A tyrosine marks the chosen site on the bacterial DUF5655 domain-containing protein. It lies on a glutamate-rich strand, beside a helix that also contributes to the site. The binder was a nanobody, numbered sequentially along its chain. All structures and effects on binding were predicted by computation, and none was measured experimentally.

Target sequence: MRSIVEYLERVQILIKELSRVEIERYEEQVLSEERGNLRIRLRFFDNSLLEISEAIHIMKETFTWLSYRYHYQNPDGSIIFRYDNTPHHPDVDTYPDHKHVGESVINAARPGIEKVLSEVKEHIKSKG

Starting nanobody: EVQLVESGGGLVQAGGSLRLSCVASGINIEDNIMAWYRQPPGNERDWVATIGTRGSGKADSVKGRFTVSRDNAKNTLYLQMNSLEPEDTATYYCWDTFSRIWGQGTLVTVSS

In silico complex, binder last:
């Protein structure tokens, strides 16, 4: 089954299974069966912050992320990593998809929310 | 059957305060992620605040002025609105994020 609501339900399951996380924002907008927006803000127990934004369009049964931003930061606000598809970096092989690591920009395809959550968990574990 | 019933709206002068209530039935708000939205006249619904099991967040436009809270014993969600501005005029809706259930709304009018 390929609908915005089905995708959003899968995201809800991923978020509800998280432990030691405060949900500071959880906004869904179902604009049609083919269009939806998602904005989530998660505060982890170490006070790091993950912001998730997605704008999704289903075209001919294919999901297209018109925009996405997965931004992970330290408690002081400094960036740890960010994935987004803002077309500011035409020199990366994955254009417009890219990843910020600190001040650097590198090649990266869209990882999806599940892989971003795994990356955050690995980052937190490497500090402890 | 899940129902959310908002109340507490009304007419208030700029600088004033109101407390909105949302009484829930058919769900236990303690276990859910609840939110307040508002719809200004002629505009789309905008997110105002979210309260989860242990934490909360607010839109930048209401930080410092609005506080979301709940009373689990009464199964009631609250929105305390202080320092009200005419731009806060809207119908305010209670929202249960996971069941995707809206309340009927309560109108807040802030006069200058």
């Amino acid at each position: 089954m390929r609908s915005i609501v089905e995708y959003l339900e899968r995201v809800q399951i991923l978020i509800k299974e998280l432990s030691r996380v405060e949900i500071e924002r959880y906004e869904e907008q179902v604009l049609s069966e083919e269009r939806g927006n998602l904005r989530i803000r998660l505060r982890f127990f170490d006070n790091s912050l993950l912001e998730i934004s997605e704008a999704i369009h289903i075209m001919k049964e294919t999901f297209t992320w018109l925009s996405y931003r997965y931004h992970y930061q330290n408690p002081d606000g400094s960036i740890i990593f960010r994935y987004d598809n803002t077309p500011h970096h035409p020199d990366v092989d994955t254009y417009p998809d890219h990843k910020h690591v600190g001040e650097s920009v590198i090649n990266a395809a869209r990882p999806g929310i599940e892989k971003v959550l795994s990356e955050v968990k690995e980052h937190i574990k490497s500090k402890g | 059957e899940v129902q959310l019933v908002e109340s507490g709206g009304g007419l208030v002068q700029a600088g004033g305060s109101l407390r909105l209530s949302c009484v829930a039935s058919g769900i236990n708000i303690e276990d859910n992620i609840m939110a307040w939205y508002r719809q200004p006249p002629g505009n789309e619904r905008d997110w105002v605040a979210t309260i989860g099991t242990r934490g909360s967040g607010k839109a930048d436009s209401v930080k410092g002025r609005f506080t979301v809270s709940r009373d689990n014993a009464k199964n009631t969600l609250y929105l305390q609105m202080n320092s009200l501005e005419p731009e806060d005029t809207a119908t305010y809706y209670c929202w249960d994020t996971f069941s995707r259930i809206w309340g009927q709304g309560t109108l807040v009018t802030v006069s200058s």

The tyrosine, Tyr26, belongs to the target strand running from Val21 to Gln29, while the helix presents Leu8, Glu9, Gln12 and Lys16. Each mutant carried one mutation in the nanobody and was compared with the template, the best design up to that point.

## R54Y in CDR2

Nanobody Arg54, which only grazed target Arg20, Val21 and Glu22, was changed to tyrosine. The predicted effect was negative. The mutant could not be placed confidently on the target, possibly because a positive charge suited the acidic strand.

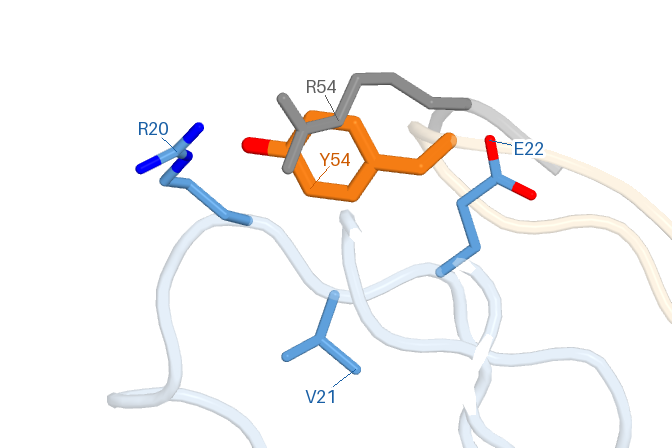
R54Y on the template pose near Arg20, Val21 and Glu22, with the old side chain gray, the new one orange and target residues blue. The close-ups each come from a single predicted structure, whose polar contacts are dashed; the text counts only contacts that most of the models share.

## R100F in CDR3

R100F replaced an arginine that formed salt bridges with target Glu9 and Glu28. The modelled interface deteriorated, and no reliable pose emerged. Phenylalanine cannot pair with carboxylates, which probably explained the loss.

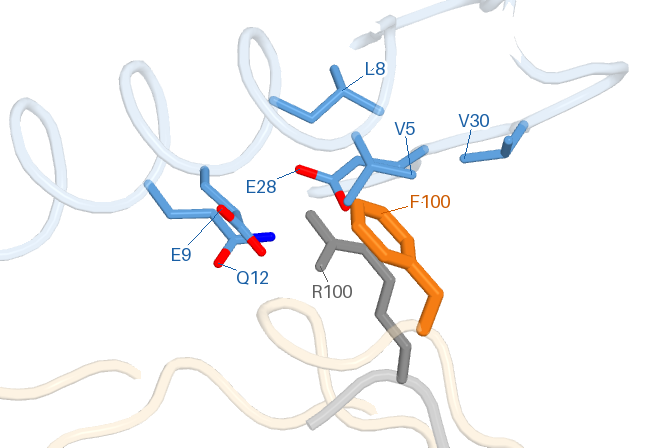
R100F with target Leu8, Glu9, Gln12 and Glu28.

## R100M in CDR3

Methionine was next substituted for the same salt-bridging arginine. This was expected to reduce affinity, and the binding mode was uncertain. A long, flexible side chain was apparently insufficient without the charge.

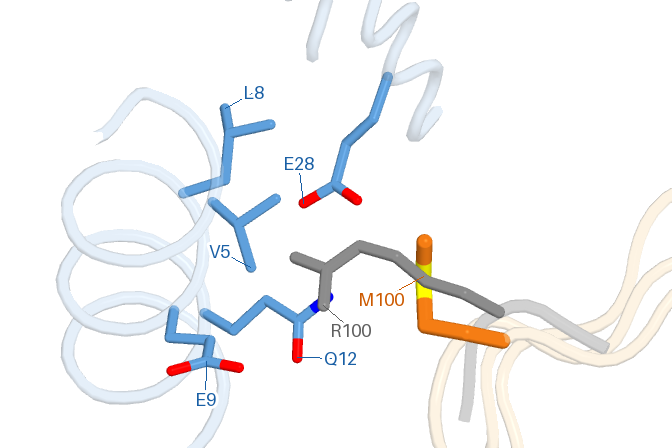
R100M on the template pose, with target Leu8, Glu9 and Glu28.

## G52I in CDR2

Nanobody Gly52, in marginal contact with target Ile23, became isoleucine. The predicted effect was negative, with no dependable pose. There may have been too little room for a branched side chain beside the strand.

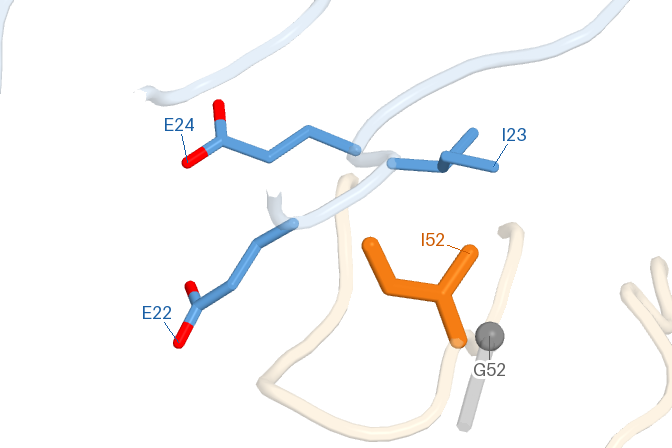
G52I on the template pose, with target Glu22, Ile23 and Glu24.

## R100H in CDR3

R100H put histidine in place of the arginine linking target Glu9 and Glu28. The modelled interface deteriorated and the placement became uncertain. Shorter and mostly uncharged at neutral pH, histidine presumably could not maintain the ionic pairing.

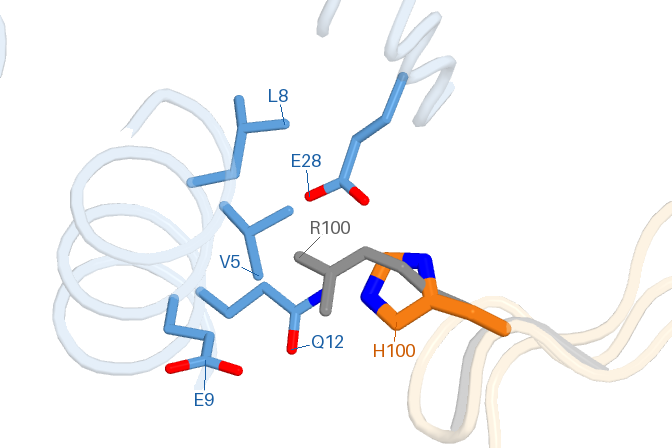
R100H on the template pose, with target Glu9, Gln12 and Glu28.

## G57R in CDR2

The backbone of nanobody Gly57 was hydrogen-bonded to that of target Glu24. Its mutation to arginine was expected to reduce affinity, and gave no convincing complex. Although the charge complemented the glutamate, a side chain may have obstructed the close approach of the backbones.

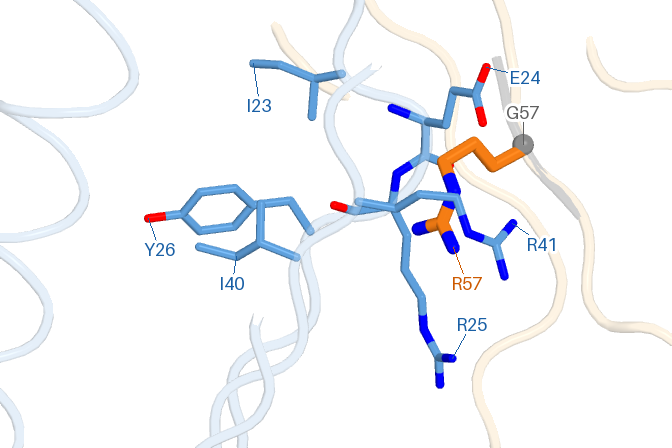
G57R on the template pose, with target Glu24, Arg25 and Arg41.

## I33W in CDR1

Nanobody Ile33, which rested against target Ile23, was enlarged to tryptophan. The predicted effect was negative. No pose was well supported, suggesting that the indole did not match the shape of this hydrophobic contact.

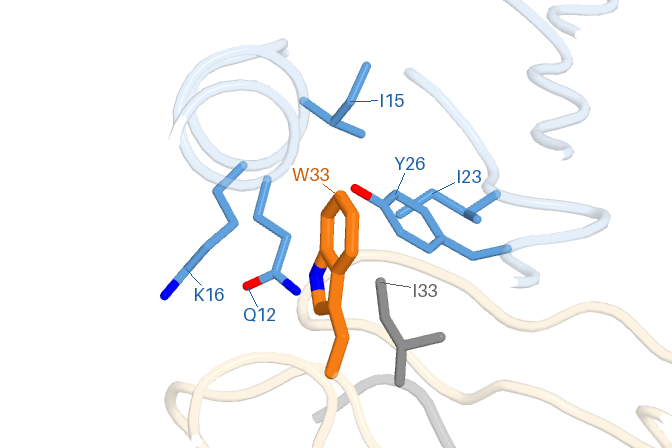
I33W with target Lys16, Ile23 and Tyr26.

## F98V in CDR3

F98V removed an aromatic ring that lay against target Gln12, Lys16 and Tyr26. The modelled interface improved greatly, and this mutant became the template.

Val98 itself only brushed Gln12 and Lys16, and the new contacts arose elsewhere. Nanobody Ile33 reached target Tyr26, Trp47 packed against target Glu27, and Arg54 formed a main-chain hydrogen bond with target Ile23. The phenyl ring had probably kept the nanobody from settling fully against the strand.

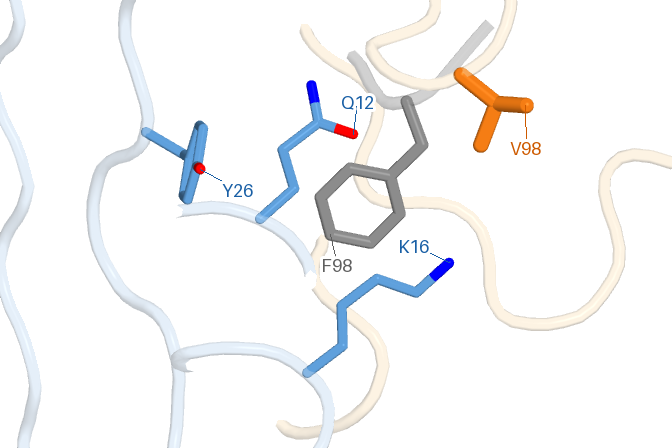
F98V with target Gln12, Lys16 and Tyr26.

## G52L in CDR2

On the new template, leucine replaced Gly52, which still lay at the fringe of target Ile23. The predicted effect was strongly negative, and the pose could not be established. Together with the isoleucine mutant, this suggested a gap too narrow for bulky residues.

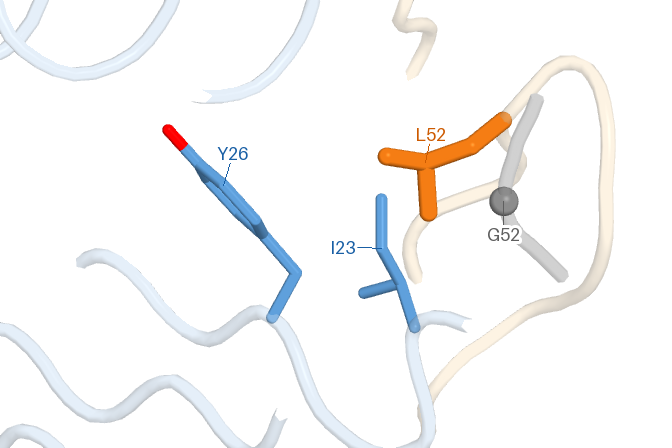
G52L with target Ile23 and Tyr26.

## S56L in CDR2

Nanobody Ser56, whose backbone was hydrogen-bonded to that of target Ile23, was changed to leucine. The mutation was expected to reduce affinity. Leu56 made no persistent contact, and nanobody Arg54 and Gly57 lost their main-chain bonds to the strand, although Thr50 gained packing and a hydrogen bond at target Tyr26. A hydrophobic side chain may have been unsuited to this apparently exposed position.

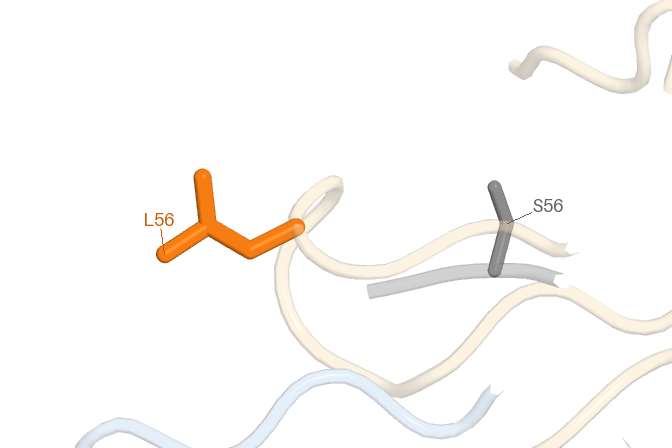
S56L, with the template superposed on the mutant pose and no target residue near enough to draw.

## S56R in CDR2

Arginine was then introduced at Ser56, the backbone partner of target Ile23. The predicted effect was essentially neutral, and the template was retained.

Arg56 only skimmed target Glu22, and hydrogen bonds from nanobody Arg54, Gly57 and Thr97 disappeared. In possible compensation, Tyr37 bonded to the backbone of target Glu28, while Thr50 packed against Tyr26 and bonded to its backbone. The same CDR2 bonds had been lost with leucine, so their loss alone did not explain that result.

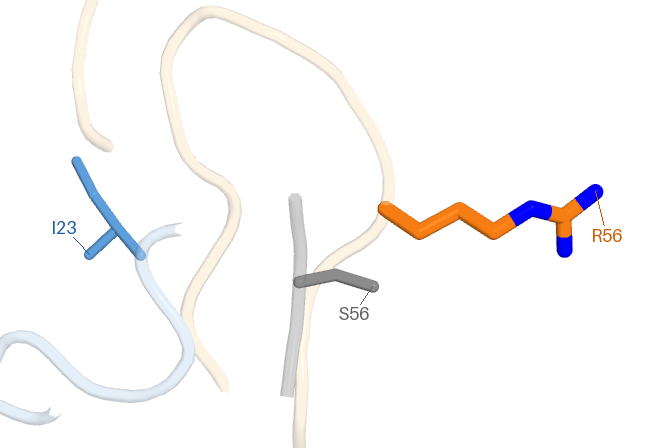
S56R with target Ile23.

## S56T in CDR2

S56T added a methyl group to the serine paired with target Ile23. Little change in affinity was expected. Thr56 lacked the main-chain bond and touched target Ile23 and Glu24 only lightly, suggesting that this bond was dispensable.

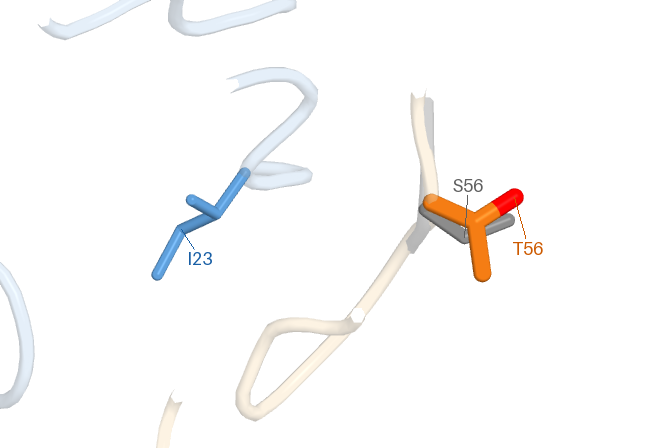
S56T with target Ile23.

## G57A in CDR2

Alanine replaced the glycine that paired with the backbone of target Glu24. The modelled interface deteriorated sharply, leaving no credible pose. That even a methyl group was disruptive pointed to tight packing, or to a backbone conformation accessible mainly to glycine.

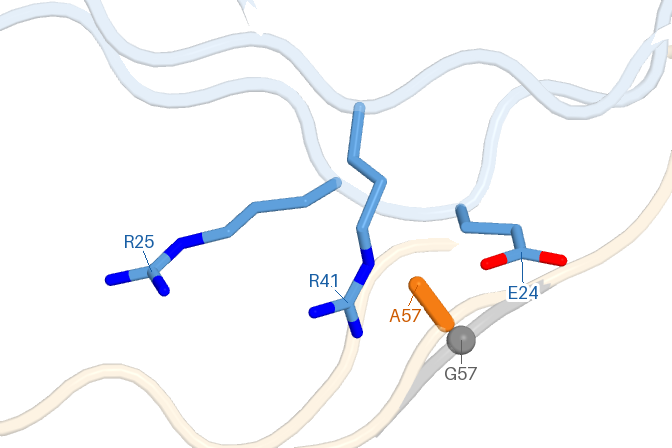
G57A on the template pose, with target Glu24, Arg25 and Arg41.

## I33L in CDR1

Nanobody Ile33, now packed against target Lys16, Ile23 and Tyr26, was exchanged for its isomer leucine. A large reduction in affinity was expected, and the mutant had no reliable placement. Since size and hydrophobicity were conserved, the branching of isoleucine probably mattered.

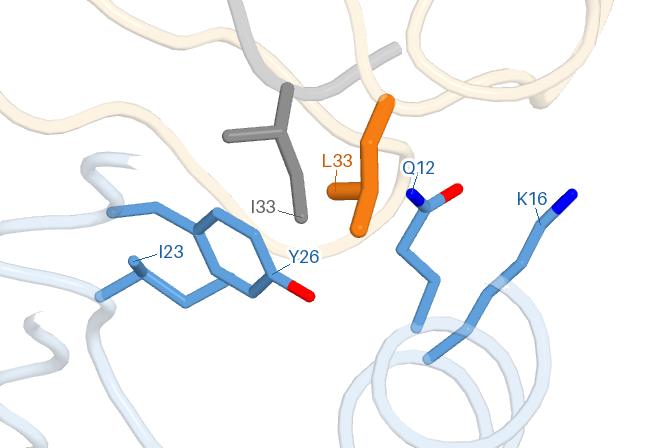
I33L with target Lys16, Ile23 and Tyr26.

## G57R with Val98

G57R was revisited on the F98V template, where Gly57 still bonded to the backbone of target Glu24. The predicted effect was strongly negative. The pose was again undetermined, consistent with a need for glycine regardless of the CDR3 change.

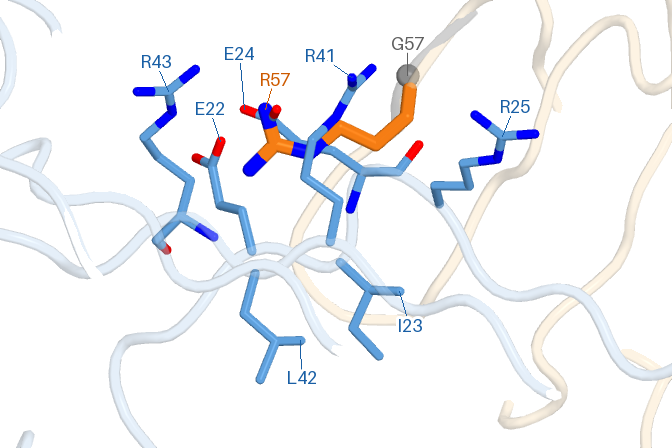
G57R on the template pose, with target Glu24, Arg25, Arg41 and Arg43.

## K58V in CDR2

Nanobody Lys58, which made only slight contact with target Glu24, became valine. The mutation was expected to enhance affinity and was carried forward alongside F98V.

Val58 was equally peripheral. However, nanobody Tyr37 gained a hydrogen bond to the backbone of target Glu28, and Thr50 gained packing and a hydrogen bond at Tyr26. Thr97 lost its bond to target Gln12, and Arg100 its salt bridge to Glu9. The benefit was probably indirect, perhaps because valine favors the extended backbone of a strand.

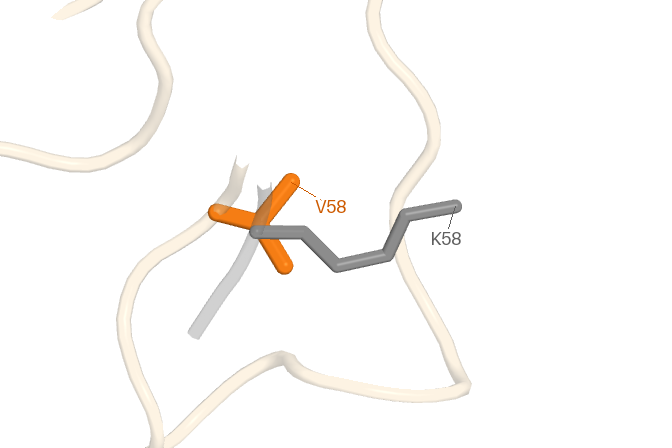
K58V, with no target residue near enough to draw.

## G57R with Val58 and Val98

Arginine was substituted for Gly57 in the double mutant, again at the main-chain link to target Glu24. The modelled interface deteriorated severely, with no trustworthy pose. The neighboring valine had evidently not relaxed the preference for glycine.

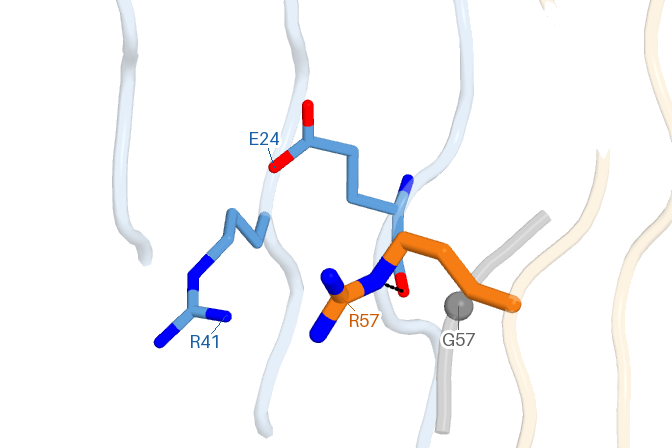
G57R with target Glu24 and Arg41.

## T97M in CDR3

Nanobody Thr97, which leaned on target Gln12, was lengthened to methionine. The predicted effect was negligible, so threonine was kept. Met97 formed a backbone hydrogen bond with Gln12 and extended its packing to target Lys16 and Tyr26. The contacts did not explain why this brought no gain.

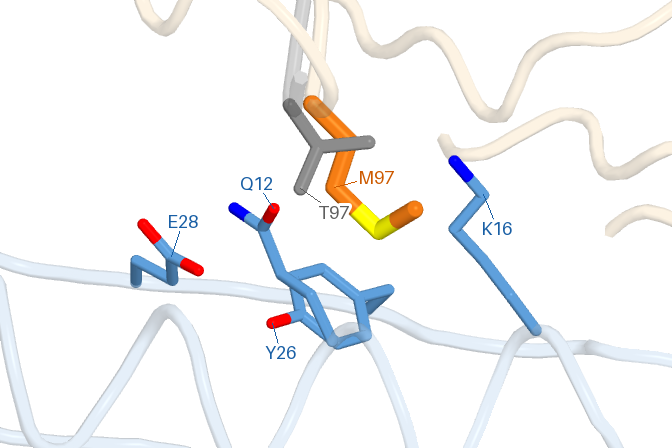
T97M with target Gln12, Lys16 and Tyr26.

## S56K in CDR2

Lysine replaced Ser56, which remained paired with the backbone of target Ile23. The modelled interface neither improved nor deteriorated appreciably, and the template stood. Lys56 preserved the bond, as was plausible for an interaction made through the main chain.

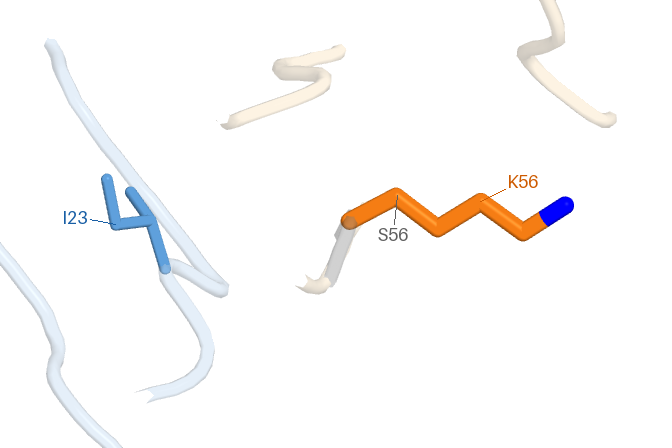
S56K with target Ile23.

## Requirements of the site

The best design combined K58V and F98V. Its interface was modelled with confidence and was much improved over that of the starting nanobody.

Final nanobody: EVQLVESGGGLVQAGGSLRLSCVASGINIEDNIMAWYRQPPGNERDWVATIGTRGSGVADSVKGRFTVSRDNAKNTLYLQMNSLEPEDTATYYCWDTVSRIWGQGTLVTVSS

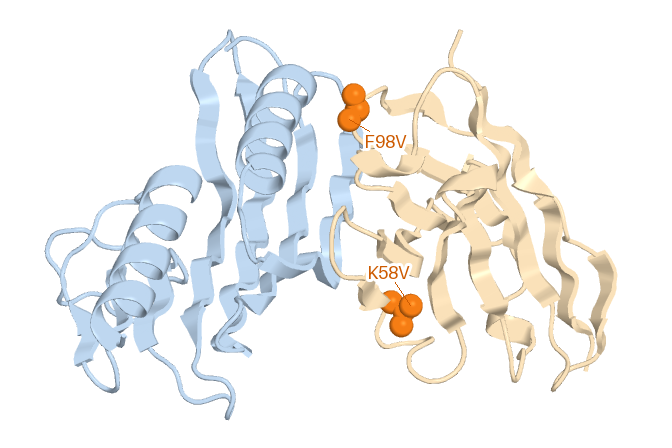
The final complex, with the target pale blue, the nanobody pale orange and the mutated side chains as orange spheres.

The predictions favored a binder lying closely along the target strand. The backbones of nanobody Arg54 and Ser56 paired with target Ile23, and that of Gly57 with Glu24. Further along, nanobody Thr50 and Tyr37 bonded to the backbone at target Tyr26 and Glu28, while Trp47 covered Arg25 and Glu27, although these nanobody residues were never varied.

The preferred side chains were isoleucine at nanobody position 33, against target Lys16, Ile23 and Tyr26, and arginine at 100, which retained its salt bridge to target Glu28 and packed against the helix. Glycine was favored at 52 and 57, arginine over tyrosine at 54, and valine at 58 and 98. Position 56 accepted polar or basic residues, and 97 accepted threonine or methionine.

The predictions argued against bulk at 52, any side chain at 57, leucine at 56, reshaping Ile33, removing the charge at 100 and a phenyl ring at 98. Close complementarity to the strand appeared to matter more than additional side-chain contact.